Scientist: The target is the phosphate transport system regulatory protein PhoU from Sphingomonas: MTDDPLLLRLGQELDYARRMLDAMGDDLCSDPAVVMRHETALQTVDIAGQMLGHIATVIRSSRREEAVELIGMGDLKARLTRRSLG

The starting binder is an antibody Fv: VH: QVQLQESGPGLVAPSQSLSITCTVSGFLLSTSTINWVRQPPGKGLEWLGMIDYEGDESYNSALKSRLSISKDNSKSQVFLKMNSLHTDDTARYYCARFRHNSLNYWGQGTTVTVSS VL: DIVLTQSPASLSASVGETVTITCRASGNDVNGLAWYQQKQGKSPQLLVYYATLLEDGVPSRFSGSGSGTQYSLKINSLQPDDFGSYYCQHFNDKSATFGGGTKLEIK

Co-folded model of the target and the binder:
């Protein structure tokens, strides 16, 4: 964990936003009609929530480059491929 | 609400194969990684393997030769197959959703007994 | 592969006591640690992820700490509902490892 209080607070806010998206996605995915009509939007919400969680972990880490490396191992490879500045 | 439910054969003879289905709801399987874990009676948790959102699999190295994991995103189902069963494979088998380097939702598990 | 050694393997405690369970990793390639609670006859439930973050709905009397190879789960003011088994878990590059477990029993 970093010892920078601002980075710790930013990580907390990112986790809060992630939890809000996770809750919204879980609620909407419980309705089959919503899933059938809005599958692509629900995929986007789910991916965005996962990205926020990983970013929060990186920001709080004292070894950020190592933390970024490990994200690619446990989650969305496509998002990591797009991180090459564009 | 996030839900995972395992369905398996209950009783299986030694040397036969085990097939378990994990049916998920309340989240998109196509963006999710699912893990398989088992627990022999009175013992601890043993990780078996996983399948990631892109369909890439990985396995417990001690069991890899007998395991396969696959999925069908359109049916929201993940499948575990284990060949050449022994009585030591008697356990409760769980599927679980992977998030943030952890297993944040688990199924109820299904008990498989390997016995003559 | 990383081995996780939990201690103690079992302990007895009374309601209201504070207990600490430890998890030691055998190597340096640990990228966060999770803690699970499993009550008798039930599925495991996530308590802590990334070593220190509480899962939603977990009481604040649970706390995780540690880094590197040494990790701890602390339970303040034990409640009757807290008795059961506890497992640490590490996920490392397409594999996961569980600790051997700690059984927490009522004294």
């Amino acid at each position: 964990m970093t010892d920078d209080p601002l980075l710790l607070r930013l990580g907390q806010e990112l986790d809060y936003a992630r939890r809000m998206l996770d809750a919204m996605g879980d609620d909407l995915c419980s309705d089959p009609a919503v899933v059938m009509r809005h599958e692509t939007a629900l995929q986007t919400v789910d991916i965005a929530g996962q990205m926020l969680g990983h970013i929060a972990t990186v920001i709080r880490s004292s070894r950020r480059e190592e933390a970024v490396e490990l994200i690619g191992m446990g989650d969305l490879k496509a998002r990591l491929t797009r991180r090459s500045l564009g | 609400q996030v839900q995972l439910q395992e369905s398996g054969p209950g009783l299986v003879a030694p040397s036969q194969s085990l097939s378990i289905t994990c049916t998920v709801s309340g989240f998109l399987l196509s963006t999710s990684t699912i893990n398989w874990v088992r627990q022999p009676p009175g013992k601890g948790l043993e990780w078996l393997g996983m399948i990631d959102y892109e369909g890439d699999e990985s396995y417990n190295s001690a069991l890899k030769s007998r395991l396969s994991i696959s999925k069908d995103n359109s049916k929201s189902q993940v499948f575990l197959k284990m060949n050449s069963l022994h009585t030591d494979d008697t356990a409760r088998y769980y599927c679980a959703r992977f998030r943030h380097n952890s297993l944040n939702y688990w199924g109820q598990g299904t008990t498989v007994t390997v016995s003559s | 592969d990383i081995v996780l050694t939990q201690s103690p393997a079992s302990l007895s405690a009374s309601v209201g006591e504070t207990v600490t369970i430890t998890c030691r990793a055998s190597g340096n390639d640990v990228n966060g640690l999770a803690w699970y609670q499993q009550k008798q006859g039930k599925s495991p439930q996530l308590l802590v992820y990334y070593a220190t973050l509480l899962e939603d709905g977990v009481p604040s009397r649970f706390s995780g700490s540690g880094s590197g190879t040494q990790y701890s789960l602390k339970i303040n003011s034990l409640q009757p509902d807290d008795f059961g088994s506890y497992y640490c878990q590490h996920f490392n590059d397409k594999s996961a490892t569980f600790g051997g477990g700690t059984k927490l029993e009522i004294k």

Where does it sit?

Colleague: Across a largely helical surface. VH meets target R18 and the stretch from L42 to Q50, while VL reaches R18, R19, T57 and L70. Numbering is sequential along each chain. Every structure and binding effect here is computed, not measured.

Scientist: The first design is VH R97→S, in CDR-H3, where the arginine grazes target D26. Is it predicted to bind less well than the starting baseline?

Colleague: Yes, it is predicted to, and no reliable pose emerges. The arginine may offer a useful charge near D26 or support its own loop.

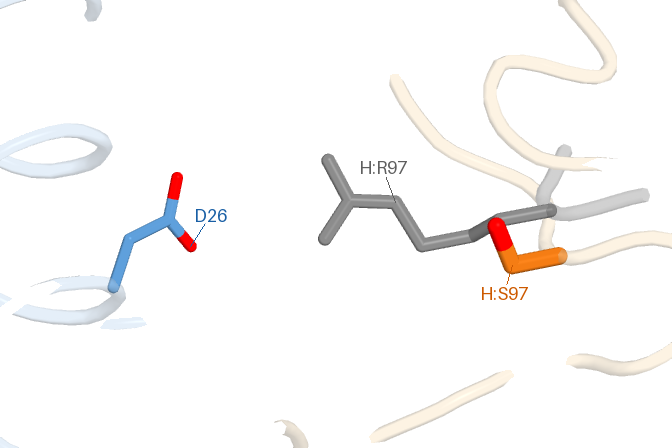
VH R97→S near target D26, with the old side chain gray, the new one orange and target residues blue. Throughout, dashed lines are the polar contacts of just the one model drawn; some don't hold up in repeat predictions, and the text doesn't count them.

Scientist: Next are VH Y53→L in CDR-H2 and VL D56→Y in CDR-L2. The tyrosine brushes target D75, and the aspartate forms a salt bridge with R19. Would you anticipate a drop in predicted binding?

Colleague: Yes, weaker binding is predicted, with an uncertain pose. Losing the charge pair could matter, but either substitution might be responsible.

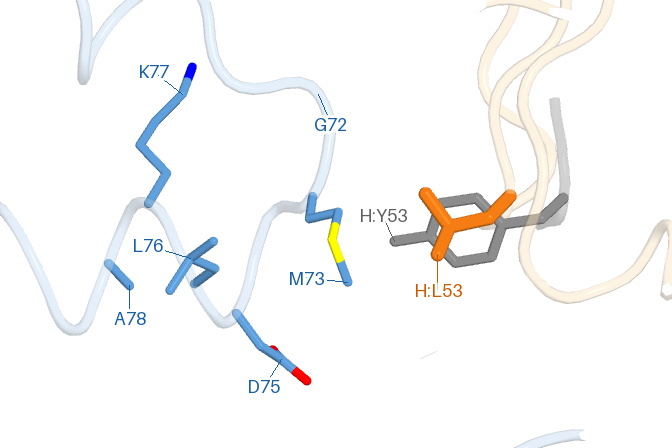
VH Y53→L beside target M73, D75 and K77.

Scientist: Does VH Y53→Q alone, at that light contact with target D75, improve or worsen predicted binding?

Colleague: It worsens predicted binding and leaves the placement unclear. The ring may matter, though its slight contact explains little. The baseline stays.

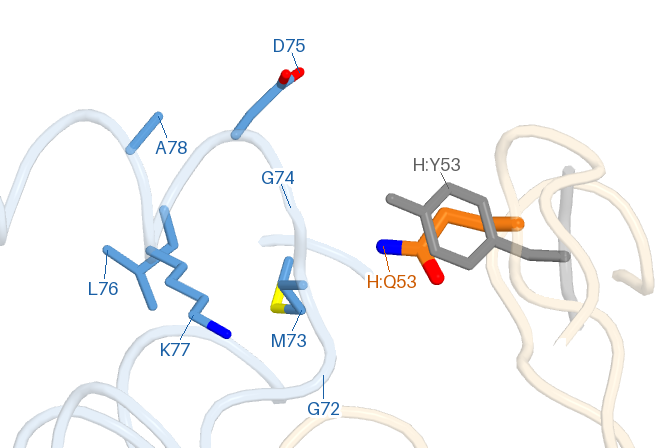
VH Y53→Q beside target M73, D75 and K77.

Scientist: In CDR-H1, VH L28 rests against target L42 and Q43. In CDR-L1, VL V30 has no steady contact. Is modelled binding gained or reduced with VH L28→W and VL V30→L?

Colleague: Gained, by prediction, and this becomes the baseline. The tryptophan keeps both contacts, adds target C29 and E39, and hydrogen-bonds to E39. The leucine reaches R63 and E66. Both larger side chains probably bury more surface, so neither gets sole credit.

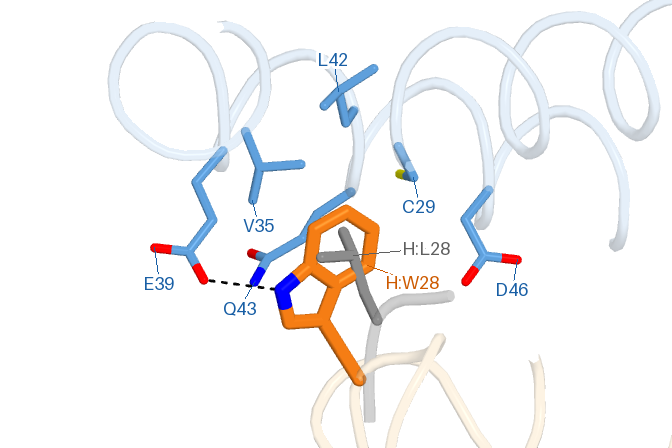
VH L28→W among target C29, E39, L42 and Q43.

Scientist: VH R99 in CDR-H3 salt-bridges target D46 and lies against Q50. Would R99→S be expected to bind less well?

Colleague: Yes, far less well in the prediction, which finds no dependable pose. Serine has neither the charge nor the reach, suggesting that the arginine is an anchor.

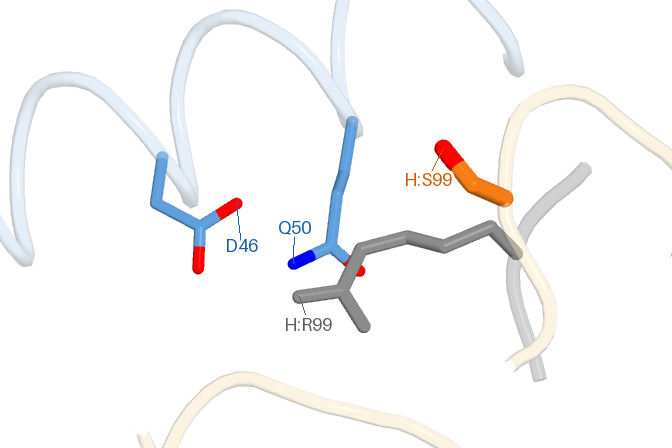
VH R99→S beside target D46 and Q50.

Scientist: Take VH T31→A with VL Y49→R. The CDR-H1 threonine touches target Q43 and I47 and hydrogen-bonds to D46, with a backbone hydrogen bond involving Q50. The framework tyrosine hydrogen-bonds to R18 and R19. Is weaker binding predicted?

Colleague: Yes, much weaker binding is predicted, and the pose is unresolved. Alanine lacks the hydroxyl, and the new arginine could be repelled by the target's two. Their effects can't be separated.

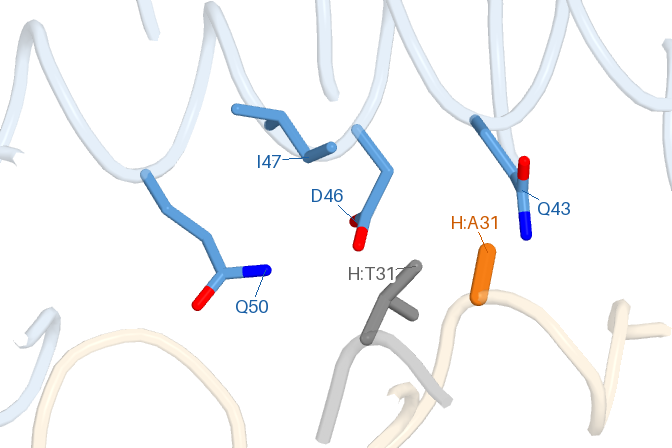
VH T31→A among target Q43, D46, I47 and Q50.

Scientist: VH S30 only skims target Q43, and VL K94 in CDR-L3 makes no lasting contact. Do VH S30→A and VL K94→P help or hurt?

Colleague: Neither; the prediction looks neutral, so the baseline stands. Alanine still skims Q43 and proline stays clear. VL H90 and F91 pick up target L70, and F91 also G72, without evident benefit.

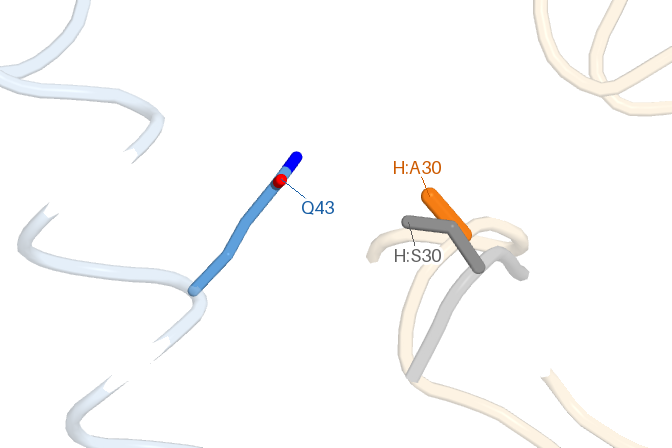
VH S30→A beside target Q43.

Scientist: VL Y49→Q by itself replaces the tyrosine bonded to target R18 and R19. Is computed binding gained or reduced?

Colleague: Predicted binding is reduced. With no trustworthy pose, it is unclear whether the cost comes from losing tyrosine or introducing glutamine.

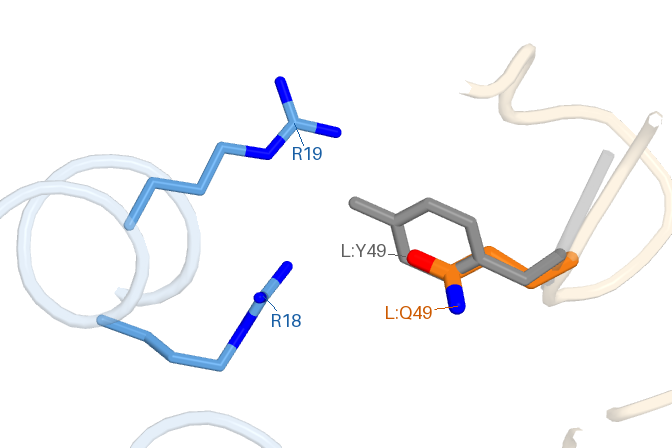
VL Y49→Q beside target R18 and R19.

Scientist: Now VH W28→N with VL N92→V. The tryptophan covers target C29, E39, L42 and Q43, while the CDR-L3 asparagine just reaches L70. Would this be predicted to bind less well?

Colleague: Yes, far less well as modelled, with no settled pose. Asparagine may suit that partly nonpolar patch poorly, or valine may disturb CDR-L3.

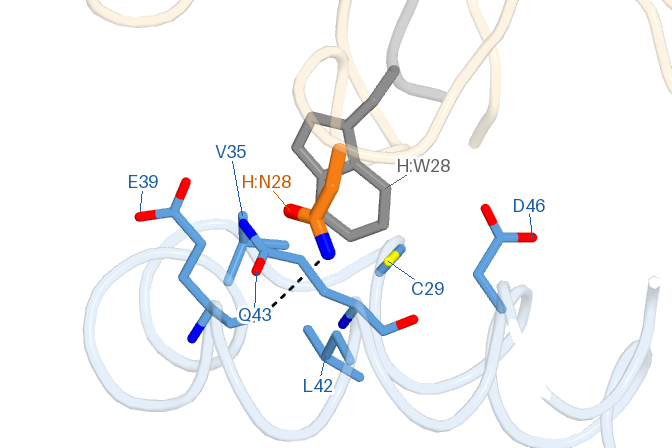
VH W28→N among target C29, E39, L42 and Q43.

Scientist: VL N31 in CDR-L1 contacts target T57 and L70. Would you anticipate a loss of predicted binding from N31→Y?

Colleague: No, comparable binding is predicted, and the baseline holds. Tyrosine keeps L70 but exchanges T57 for R63 and A67, apparently an even trade.

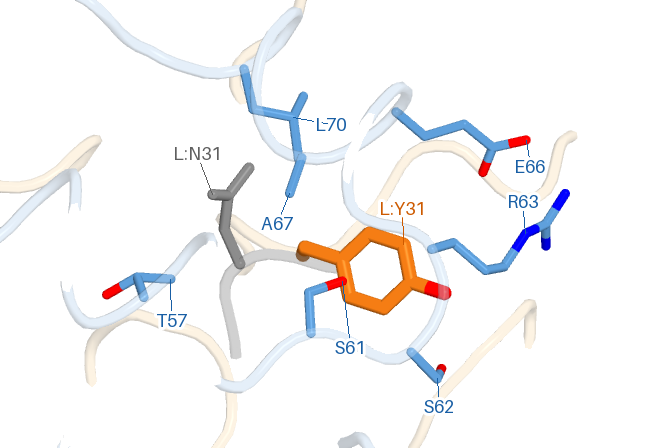
VL N31→Y among target T57, R63, A67 and L70.

Scientist: VH H100 in CDR-H3 leans on target R18 and hydrogen-bonds to it. VL D29 in CDR-L1 has no stable contact. Do VH H100→Q and VL D29→I improve or worsen modelled binding?

Colleague: They greatly improve predicted binding and give a new baseline. Glutamine sits against target G53, and isoleucine grazes L70. VH F98 now meets G72, and VH N101 hydrogen-bonds to the backbone of L70 and G72. CDR-H3 may seat better, and removing the aspartate may ease the approach to nonpolar L70, but neither substitution is isolated.

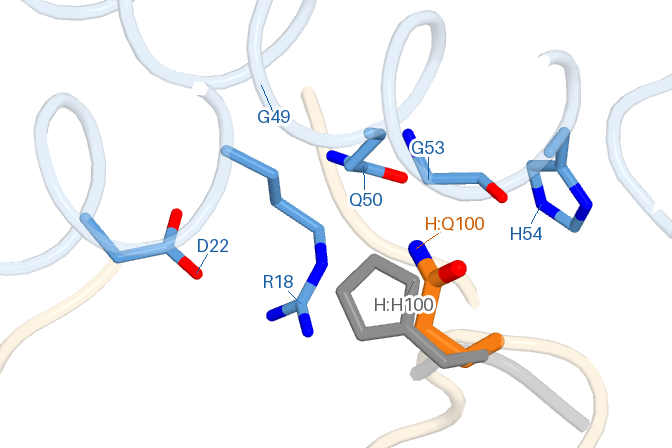
VH H100→Q among target R18, Q50, G53 and H54.

Scientist: VL G32, also in CDR-L1, makes no regular contact. Is predicted binding gained or reduced with G32→Y?

Colleague: Gained, in the model, so this is the next baseline. The tyrosine nestles against target T57, A67, L70 and I71 and hydrogen-bonds to T57. It seems to fill a mostly nonpolar gap while satisfying a polar neighbor. VH F98 adds target H54 and VH Q100 bonds to R18, though VL F91 loses G72.

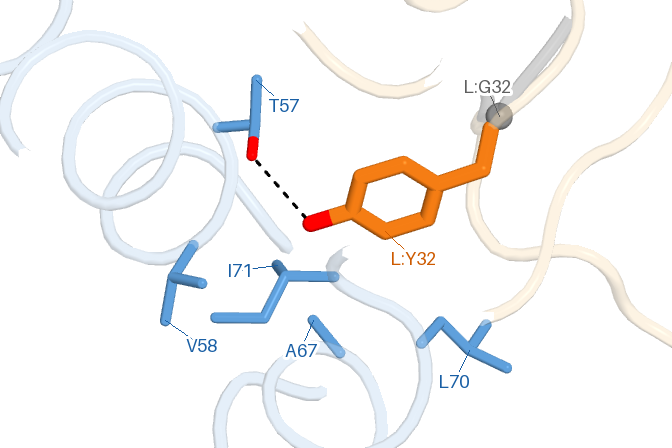
VL G32→Y among target T57, A67, L70 and I71.

Scientist: VH S32 in CDR-H1 brushes target D46. VH N101 holds the backbone of L70 and G72 and touches I71. Would VH S32→H with N101→L be expected to bind less well?

Colleague: Yes, predicted binding falls sharply. Histidine only brushes D46 and Q50, and leucine shifts to T57. VH F98 loses H54 and G72, and VH Y53 loses a hydrogen bond it had acquired to D75. New bonds from VH R99 to D22 and VL Y32 to the A67 backbone don't compensate. Leucine's side chain cannot hydrogen-bond, a plausible cause, though histidine may share the blame.

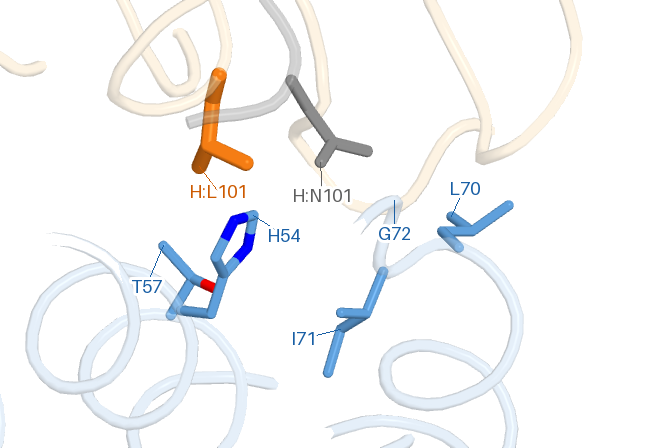
VH N101→L among target T57, L70, I71 and G72.

Scientist: VL Y32→W replaces the ring bonded to target T57 and lodged against A67, L70 and I71. Should we anticipate a decline in computed binding?

Colleague: Yes, far weaker binding is predicted. Tryptophan still touches T57, L70 and I71, but its hydrogen bond goes to the A67 backbone. VL Y50 loses target R60, and VL D93 loses a backbone bond with L70. The bulkier ring probably pushes neighboring loops out of place.

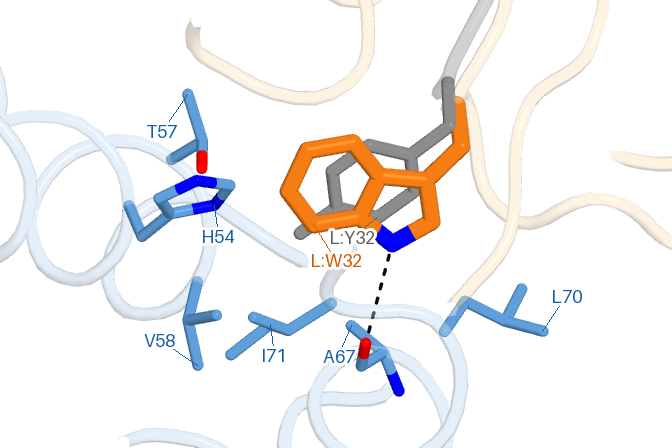
VL Y32→W among target T57, A67, L70 and I71.

Scientist: VL N28 in CDR-L1 just reaches target R63. Does N28→Q improve or worsen modelled binding?

Colleague: Neither; it is predicted to be neutral and isn't kept. The longer glutamine meets R63 more fully, but this peripheral contact seems to add little.

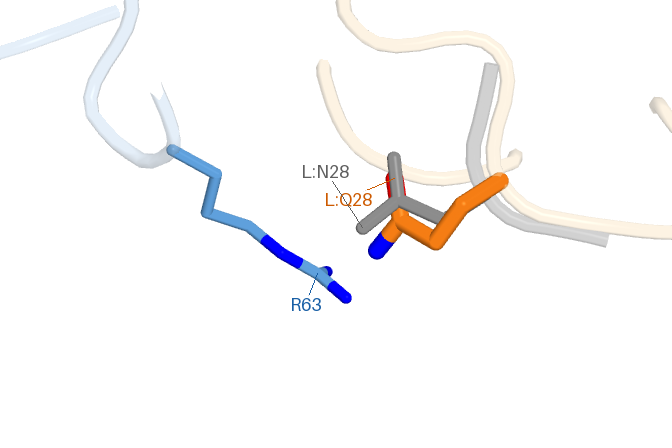
VL N28→Q beside target R63.

Scientist: Consider VH W28→T with VL Y49→V. The tryptophan spans target C29, E39, L42 and Q43, and the tyrosine bonds to R18 and R19. Is computed binding gained or reduced?

Colleague: Neither; predicted binding is about unchanged, and the baseline remains. Threonine keeps L42 and Q43 and hydrogen-bonds to D46. Valine makes no steady contact, and VH Q100 loses its bond to R18. The new bond may offset some losses, or the strengthened baseline may tolerate them. Neither aromatic appears indispensable here.

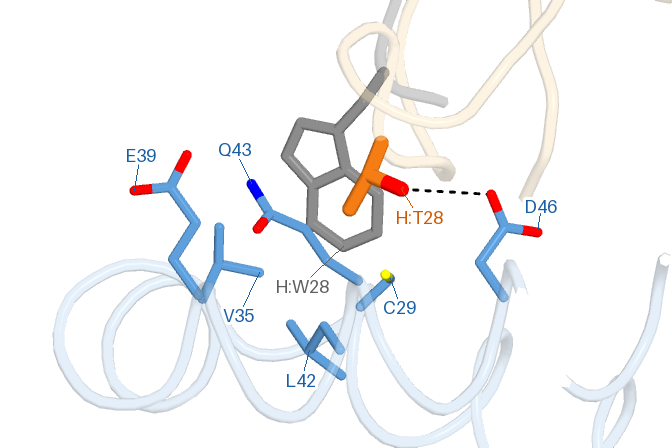
VH W28→T among target E39, L42, Q43 and D46.

Scientist: Which design is best overall?

Colleague: The one with VH L28→W and H100→Q, plus VL D29→I, V30→L and G32→Y. It is predicted to bind far better than the start, with a confidently modelled interface: VH: QVQLQESGPGLVAPSQSLSITCTVSGFWLSTSTINWVRQPPGKGLEWLGMIDYEGDESYNSALKSRLSISKDNSKSQVFLKMNSLHTDDTARYYCARFRQNSLNYWGQGTTVTVSS VL: DIVLTQSPASLSASVGETVTITCRASGNILNYLAWYQQKQGKSPQLLVYYATLLEDGVPSRFSGSGSGTQYSLKINSLQPDDFGSYYCQHFNDKSATFGGGTKLEIK

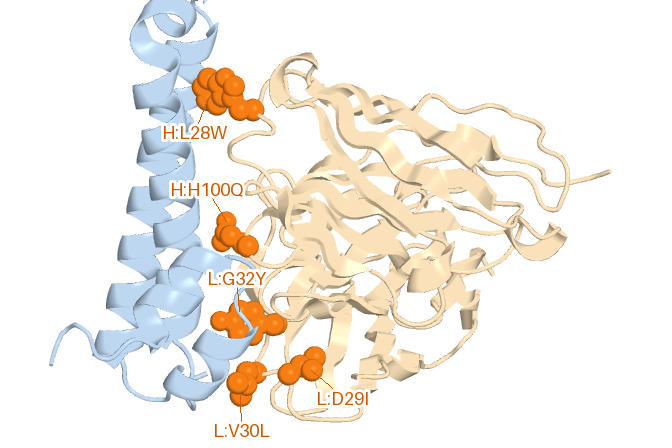
The final complex, with the target pale blue, the binder pale orange and side chains that differ from the start as orange spheres.

Scientist: What does this target want from a binder?

Colleague: The predictions favor arginine at VH 99 against target D46, and tyrosine at VL 32 between T57 and the A67–I71 patch. Evidence from paired substitutions also supports VH T31 bonding to D46, VH N101 holding the L70 and G72 backbone, VL D56 opposite R19, VH Q100, and nonpolar side chains at VL 29 and 30. VH R97 and Y53 appear worth keeping.

VH W28 and VL Y49 make plausible contacts, although threonine and valine together are tolerated there. The predictions disfavor serine at VH 97 or 99, tryptophan at VL 32, and glutamine at VH 53 or VL 49. Less certainly, they argue against asparagine at VH 28, leucine at VH 101, and a positive charge facing target R18 and R19.